Nanobody substitutions at the surface of MJ1413

The target is the UPF0145 protein MJ1413 from Methanocaldococcus jannaschii: MGGMITTTTPYIEGKKIIKYLGFVHGVASVYVTVKYYEDVKDAYERALRESEDTALIRMVDNAKKLGANAIIGINSNYAMVGEKGDMIMVGIYGTAVVVEEDG

The starting design is a nanobody (VHH): QVQLVESGGGMVQPGGSLRLSCAASGFTFSDYSMSWVRRAPGKGPEWVSFISSTGGETIYADSVKGRFTISRDNAKNTLYLQMNSLKPEDTALYYCARLYRWGREWDHWGQGTQVTVSS

Modelled complex:
């Protein structure tokens, strides 16, 4: 991610955390749009991937603004929203930190 | 196999414009979000811009907001970066990149196209 270490774990092997910068997140929502002759399942999966990609980039950008070089403890939540369940919302979050080599 | 080929770089004076292209092959281009990333001399990679698979969302680094426009043509499997009001600080090797879906890293890079902004 452009020099940002991202992980679901609470630490990074071989690195030590020298500063905790706080909670960061990224949120995205995308309408499911079905292409001509497309399987509806493929449209949902594409919208999910787009929501995840967008949310991830937003979280990383927010962490960079805090001066982080890593995000630990990353997790995500998903919701189908909209009147007909035709919008995917994704929240991705973690803890922005500064790490350096442990030796 | 996945291939990304960047083109459109060159030498330009400050204030000038360039349009970069990235030809994609070996995968279903319309299923992937894409980014432009640049590497200036003596610096690590810097993310420049992002566009969602459909083109419905675009995000820019603060350093290029208002000057650069990312776009895509999914029918032509091509990603673009319109660069206006170029500054010497924009001098870099520019890459297009596909987001790695399962590792949260960019998993494929082209060879890059050089942009040089100087008097």
């Amino acid at each position: 991610m452009g020099g940002m270490i991202t992980t679901t774990t609470p630490y990074i092997e071989g690195k030590k955390i020298i500063k905790y910068l706080g909670f960061v997140h990224g949120v995205a929502s995308v309408y499911v749009t079905v292409k001509y002759y497309e399987d509806v399942k493929d449209a949902y999966e594409r919208a999910l991937r787009e929501s995840e990609d967008t949310a991830l980039i937003r979280m990383v950008d927010n962490a960079k603004k805090l001066g982080a070089n890593a995000i630990i403890g990353i997790n995500s939540n998903y919701a189908m929203v909209g009147e007909k369940g035709d919008m995917i919302m994704v929240g991705i979050y973690g803890t922005a930190v500064v790490v350096e080599e442990d030796g | 196999q996945v291939q990304l080929v960047e083109s459109g770089g060159g030498m330009v004076q400050p204030g000038g414009s360039l349009r970069l292209s990235c030809a994609a092959s070996g995968f279903t281009f319309s299923d992937y979000s894409m980014s432009w990333v640049r590497r200036a001399p003596g610096k690590g990679p810097e993310w420049v811009s992002f566009i969602s698979s459909t083109g419905g969302e675009t995000i820019y680094a603060d350093s290029v907001k208002g000057r650069f426009t990312i776009s895509r043509d999914n029918a032509k499997n091509t990603l673009y970066l319109q660069m206006n009001s170029l500054k010497p600080e924009d001098t870099a090797l520019y890459y297009c990149a596909r987001l790695y879906r399962w590792g949260r890293e960019w998993d494929h890079w082209g060879q890059g196209t050089q942009v040089t902004v100087s008097s």

The site centres on a helical stretch of the target, where hydrophobic Leu56, Ile57 and Val60 lie among polar and charged residues, including Arg49, Glu50, Asp53, Thr54, Arg58 and Asp61. Loop and strand residues such as Met1, Lys35, Ile74 and Ile92 complete it. Numbering is sequential along each chain and follows no antibody scheme. Every structure and binding outcome here comes from computation rather than experiment.

The first mutant has threonine in place of Ile59 in the binder's CDR2 and valine in place of Glu105 in CDR3. The starting design cannot be placed reliably on the target, so neither original residue has assignable contacts. The mutant ranks lower and is set aside. Its placement is also uncertain, leaving the loss unexplained.

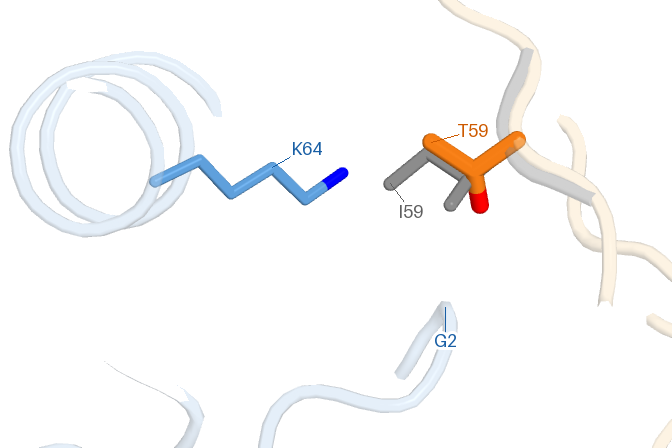
Threonine (orange) in place of Ile59 (gray), with target Gly2 and Lys64 (blue) and the earlier binder overlaid on the new pose. Each close-up shows one of several predicted models, with close polar atoms joined by dashes; the description keeps to bonds found in a majority of the models.

The next mutant has methionine in place of Ile59 and phenylalanine in place of Trp106 in CDR3, again with no defined contacts beforehand. It is predicted to bind worse than the start, which is retained. No dependable binding mode emerges to show why.

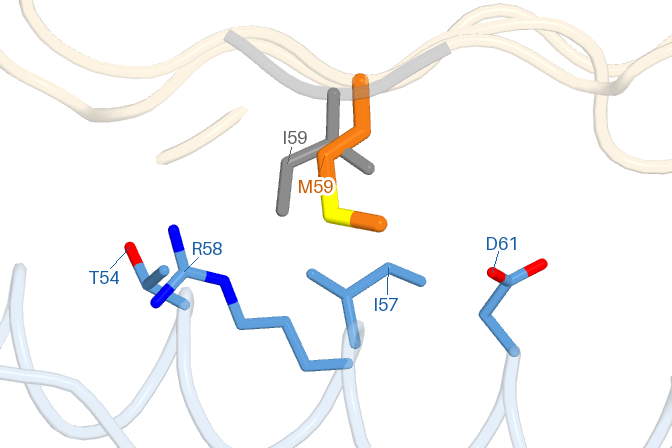
Methionine in place of Ile59, with target Thr54, Ile57, Arg58 and Asp61.

Aspartate in place of Ser30 in CDR1 is then paired with tyrosine in place of Trp106, both at positions without established partners. Predicted affinity increases, and this becomes the best design so far. The binder now adopts a defined pose, in which Asp30 forms a salt bridge with target Lys35 and Tyr106 grazes target Met1. The charge pair may help orient the binder, although the two substitutions cannot be credited separately.

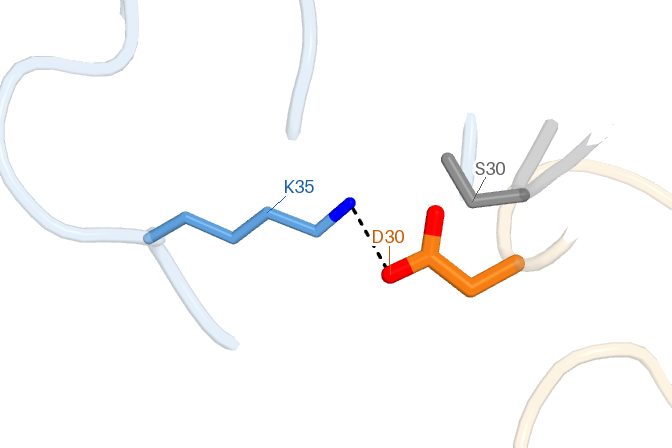
Aspartate in place of Ser30, with target Lys35.

On this background, lysine is put in place of Ser33, a CDR1 residue that rests against target Asp53 and hydrogen-bonds to it. The result is a large predicted loss, and the pose becomes unreliable. Although lysine complements aspartate in charge, it is probably too long for a position so near the helix.

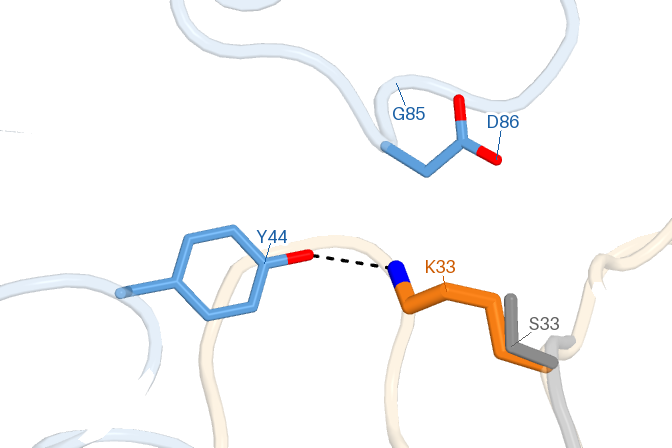
Lysine in place of Ser33, with target Tyr44, Gly85 and Asp86 and the earlier binder overlaid on the new pose.

Another mutant carries tryptophan in place of Phe50, whose ring in CDR2 lies against target Asp53, Thr54 and Ile57. It ranks far lower than the best design so far. The model no longer settles on a placement, suggesting that the larger indole does not fit where the phenyl ring does.

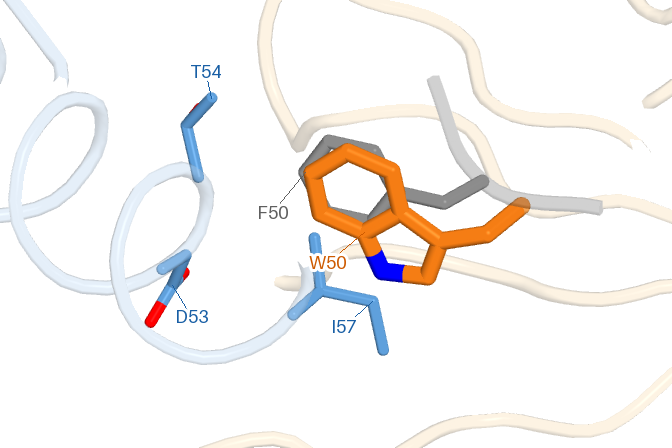
Tryptophan in place of Phe50, with target Asp53, Thr54 and Ile57.

In CDR3, histidine is tried in place of Trp102, which has no consistent target contact in the best design so far. The substitution is expected to reduce affinity sharply. The defined pose is lost, a result that the contacts at this stage do not explain.

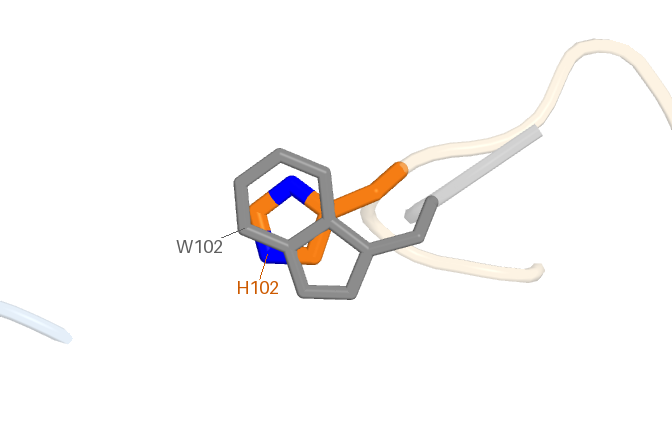
Histidine in place of Trp102, with no target residue near enough to be drawn.

Tryptophan in place of Ser33 again alters the binder's hydrogen-bonding partner for target Asp53. This mutant is predicted to bind far worse and cannot be positioned with confidence. Lysine and tryptophan differ chemically, but both are large and lack a hydroxyl, so crowding, loss of the serine's hydrogen bond, or both could account for their shared outcome. Ser33 stays.

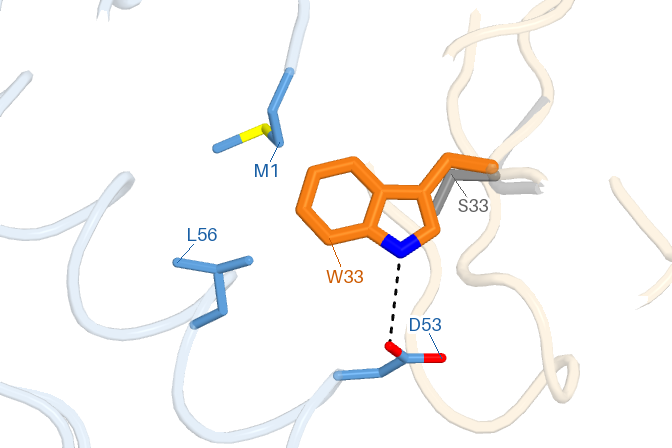
Tryptophan in place of Ser33, with target Met1, Asp53 and Leu56 and the earlier binder overlaid on the new pose.

The next substitution is serine in place of the binder's Thr54, a CDR2 residue that touches target Glu50 and hydrogen-bonds to it. The mutant ranks higher and becomes the best design so far. Ser54 bonds to Glu50 through both its side chain and the backbone, and elsewhere binder Asp62 no longer sits near the like charge of target Asp61. Removing the threonine methyl may let the loop approach the carboxylate more favorably.

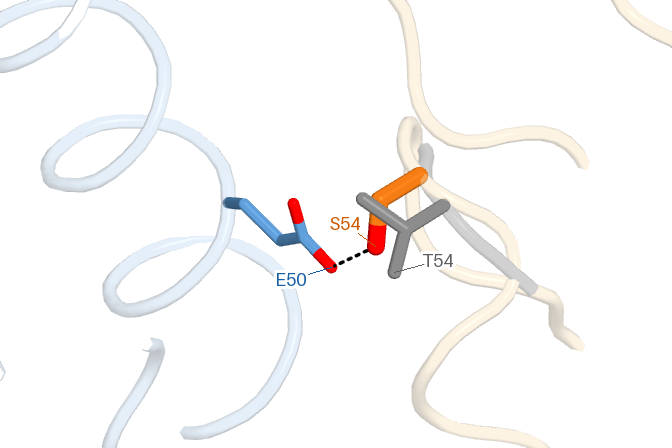
Serine in place of binder Thr54, with target Glu50.

Asparagine is then put in place of Glu57 in CDR2, which leans on target Thr54 and forms a salt bridge with target Arg58. Predicted affinity is about the same, and glutamate is kept. Asn57 still meets Thr54 and now hydrogen-bonds to Arg58, while binder Tyr32, Trp47 and Glu105 gain contact with target Arg49, Asp61 and Met1, respectively. These interactions may offset the missing charge pair.

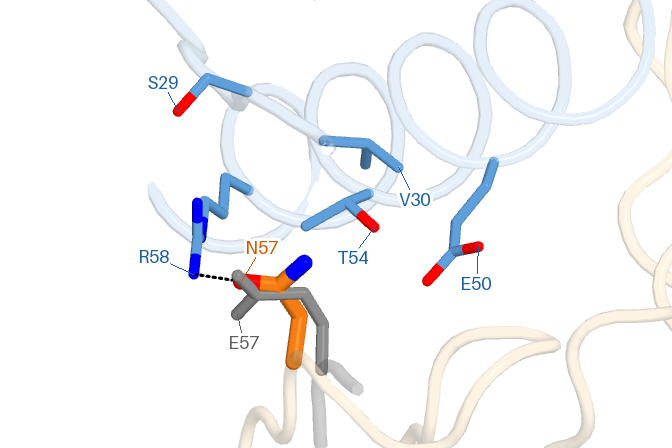
Asparagine in place of Glu57, with target residues including Glu50, Thr54 and Arg58.

A CDR3 mutant combines glutamine in place of Arg101 with tyrosine in place of Gly103. The arginine lies near the similarly charged target Arg49, and the glycine only brushes target Asp53 and Leu56. The ranking is essentially unchanged, so neither substitution is carried forward. Gln101 has no persistent partner, whereas Tyr103 makes a backbone hydrogen bond to target Thr6 and lies against target Thr8 and Ile74. Binder Asp31 and Ile59 also reach target Arg46 and Asp61, respectively, but binder Asp62 is again close to Asp61. That repulsion may cancel some of the benefit of the added contacts.

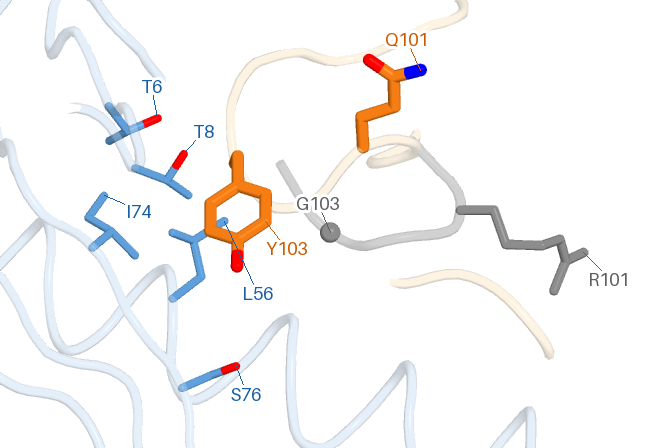
Tyrosine in place of Gly103 and glutamine in place of Arg101, with target Thr6, Thr8, Leu56, Ile74 and Ser76 and the earlier binder overlaid on the new pose.

Isoleucine in place of Glu57 revisits the binder residue that meets target Thr54 and Arg58. The mutant ranks about level with the best design so far and is not adopted. It keeps the Thr54 contact without the salt bridge, and the pose shifts. Binder Pro45, Tyr95 and Leu99 now touch target Gly2, Met1 and Ile57, respectively. In exchange, target Glu50 loses its hydrogen bond from binder Ser53 and its backbone bond with binder Ser54, and binder Ile59 leaves target Ile57. One set of interactions appears to be traded for a comparable one.

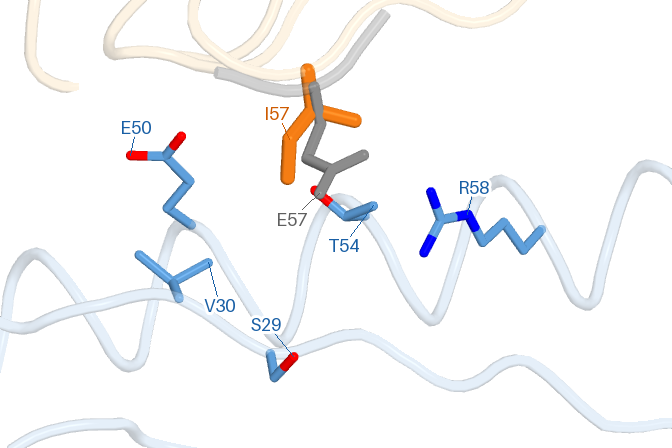
Isoleucine in place of Glu57, with target residues including Glu50, Thr54 and Arg58.

Asparagine is next placed in the binder in place of Ser54, whose side-chain and backbone hydrogen bonds engage target Glu50. Predicted affinity decreases steeply, and no trustworthy pose remains. Serine ranks above both threonine and asparagine here, which suggests that a compact hydroxyl suits this position better than a bulkier hydrogen-bond donor.

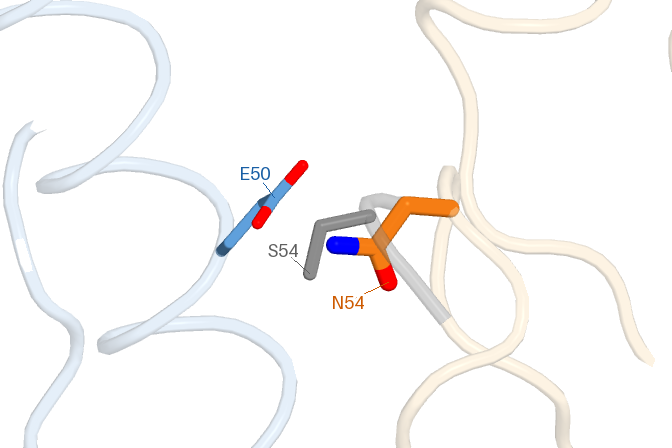
Asparagine in place of Ser54, with target Glu50.

A further mutant has aspartate in place of Glu57 and tyrosine in place of Arg104. The glutamate contacts target Thr54 and Arg58, while the CDR3 arginine rests on target Thr6 and Leu56. Together the substitutions are expected to enhance affinity, and both enter the best design so far. Asp57 preserves the packing and salt bridge with a shorter side chain, and Tyr104 covers target Leu56, Ile57 and Val60. An aromatic ring plausibly suits this hydrophobic patch better than a charged group, but neither substitution is tested alone.

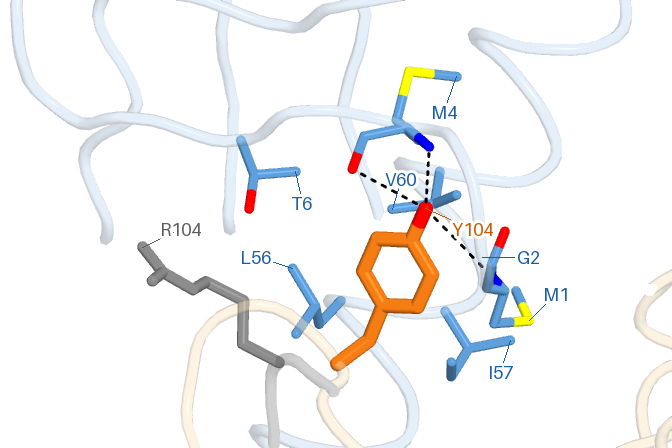
Tyrosine in place of Arg104, with target residues including Thr6, Leu56, Ile57 and Val60.

Glutamate is then introduced in place of both Ile59 and Trp102. In the best design so far, the isoleucine sits against target Ile57 and Arg58, and the tryptophan now contacts target Ile74 and Ile92. The mutant ranks far lower and is dropped. Its binding mode is unresolved, perhaps because carboxylates are costly to strip of water beside hydrophobic side chains. Either substitution, or both, could be responsible.

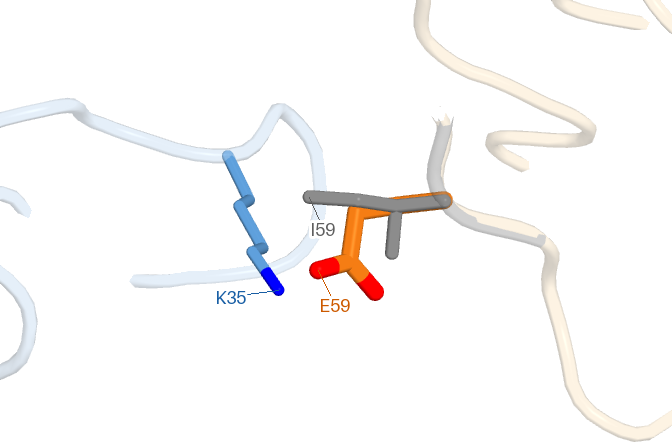
Glutamate in place of Ile59, with target Lys35 and the earlier binder overlaid on the new pose.

The best design overall carries Asp30, Ser54, Asp57, Tyr104 and Tyr106. It is predicted to bind far better than the start, and its interface is modelled with moderate confidence.

Its sequence is: QVQLVESGGGMVQPGGSLRLSCAASGFTFDDYSMSWVRRAPGKGPEWVSFISSSGGDTIYADSVKGRFTISRDNAKNTLYLQMNSLKPEDTALYYCARLYRWGYEYDHWGQGTQVTVSS

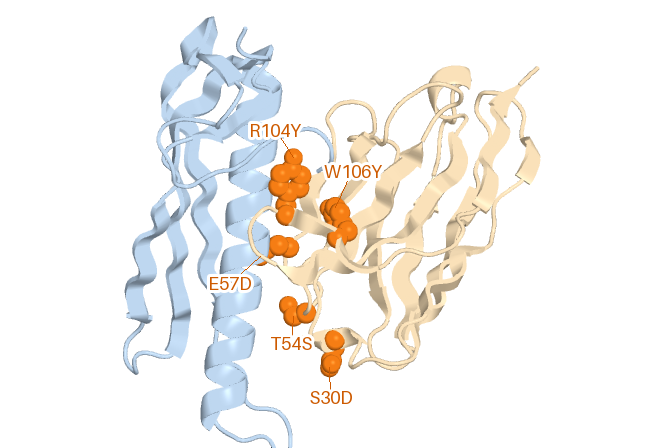
The final complex, with the target pale blue, the binder pale orange and the side chains that differ from the start as orange spheres.

Against this target, the predictions favor small hydroxyl side chains facing the acidic part of the helix: binder Ser33 at target Asp53, and binder Ser52, Ser53 and Ser54 around target Glu50. They favor aromatic or aliphatic packing around target Ile57, supplied by binder Trp47, Phe50, Ile59 and Tyr104, with Trp102 extending to target Ile74 and Ile92 and Tyr106 to target Met1. Binder Asp30, Asp57 and Asp62 pair with target Lys35, Arg58 and Lys65, respectively, although binder position 57 also tolerates asparagine or isoleucine. The predictions argue against large residues at binder position 33, bulkier replacements for Phe50 or Ser54, histidine in place of Trp102, and acidic residues at positions 59 and 102 together.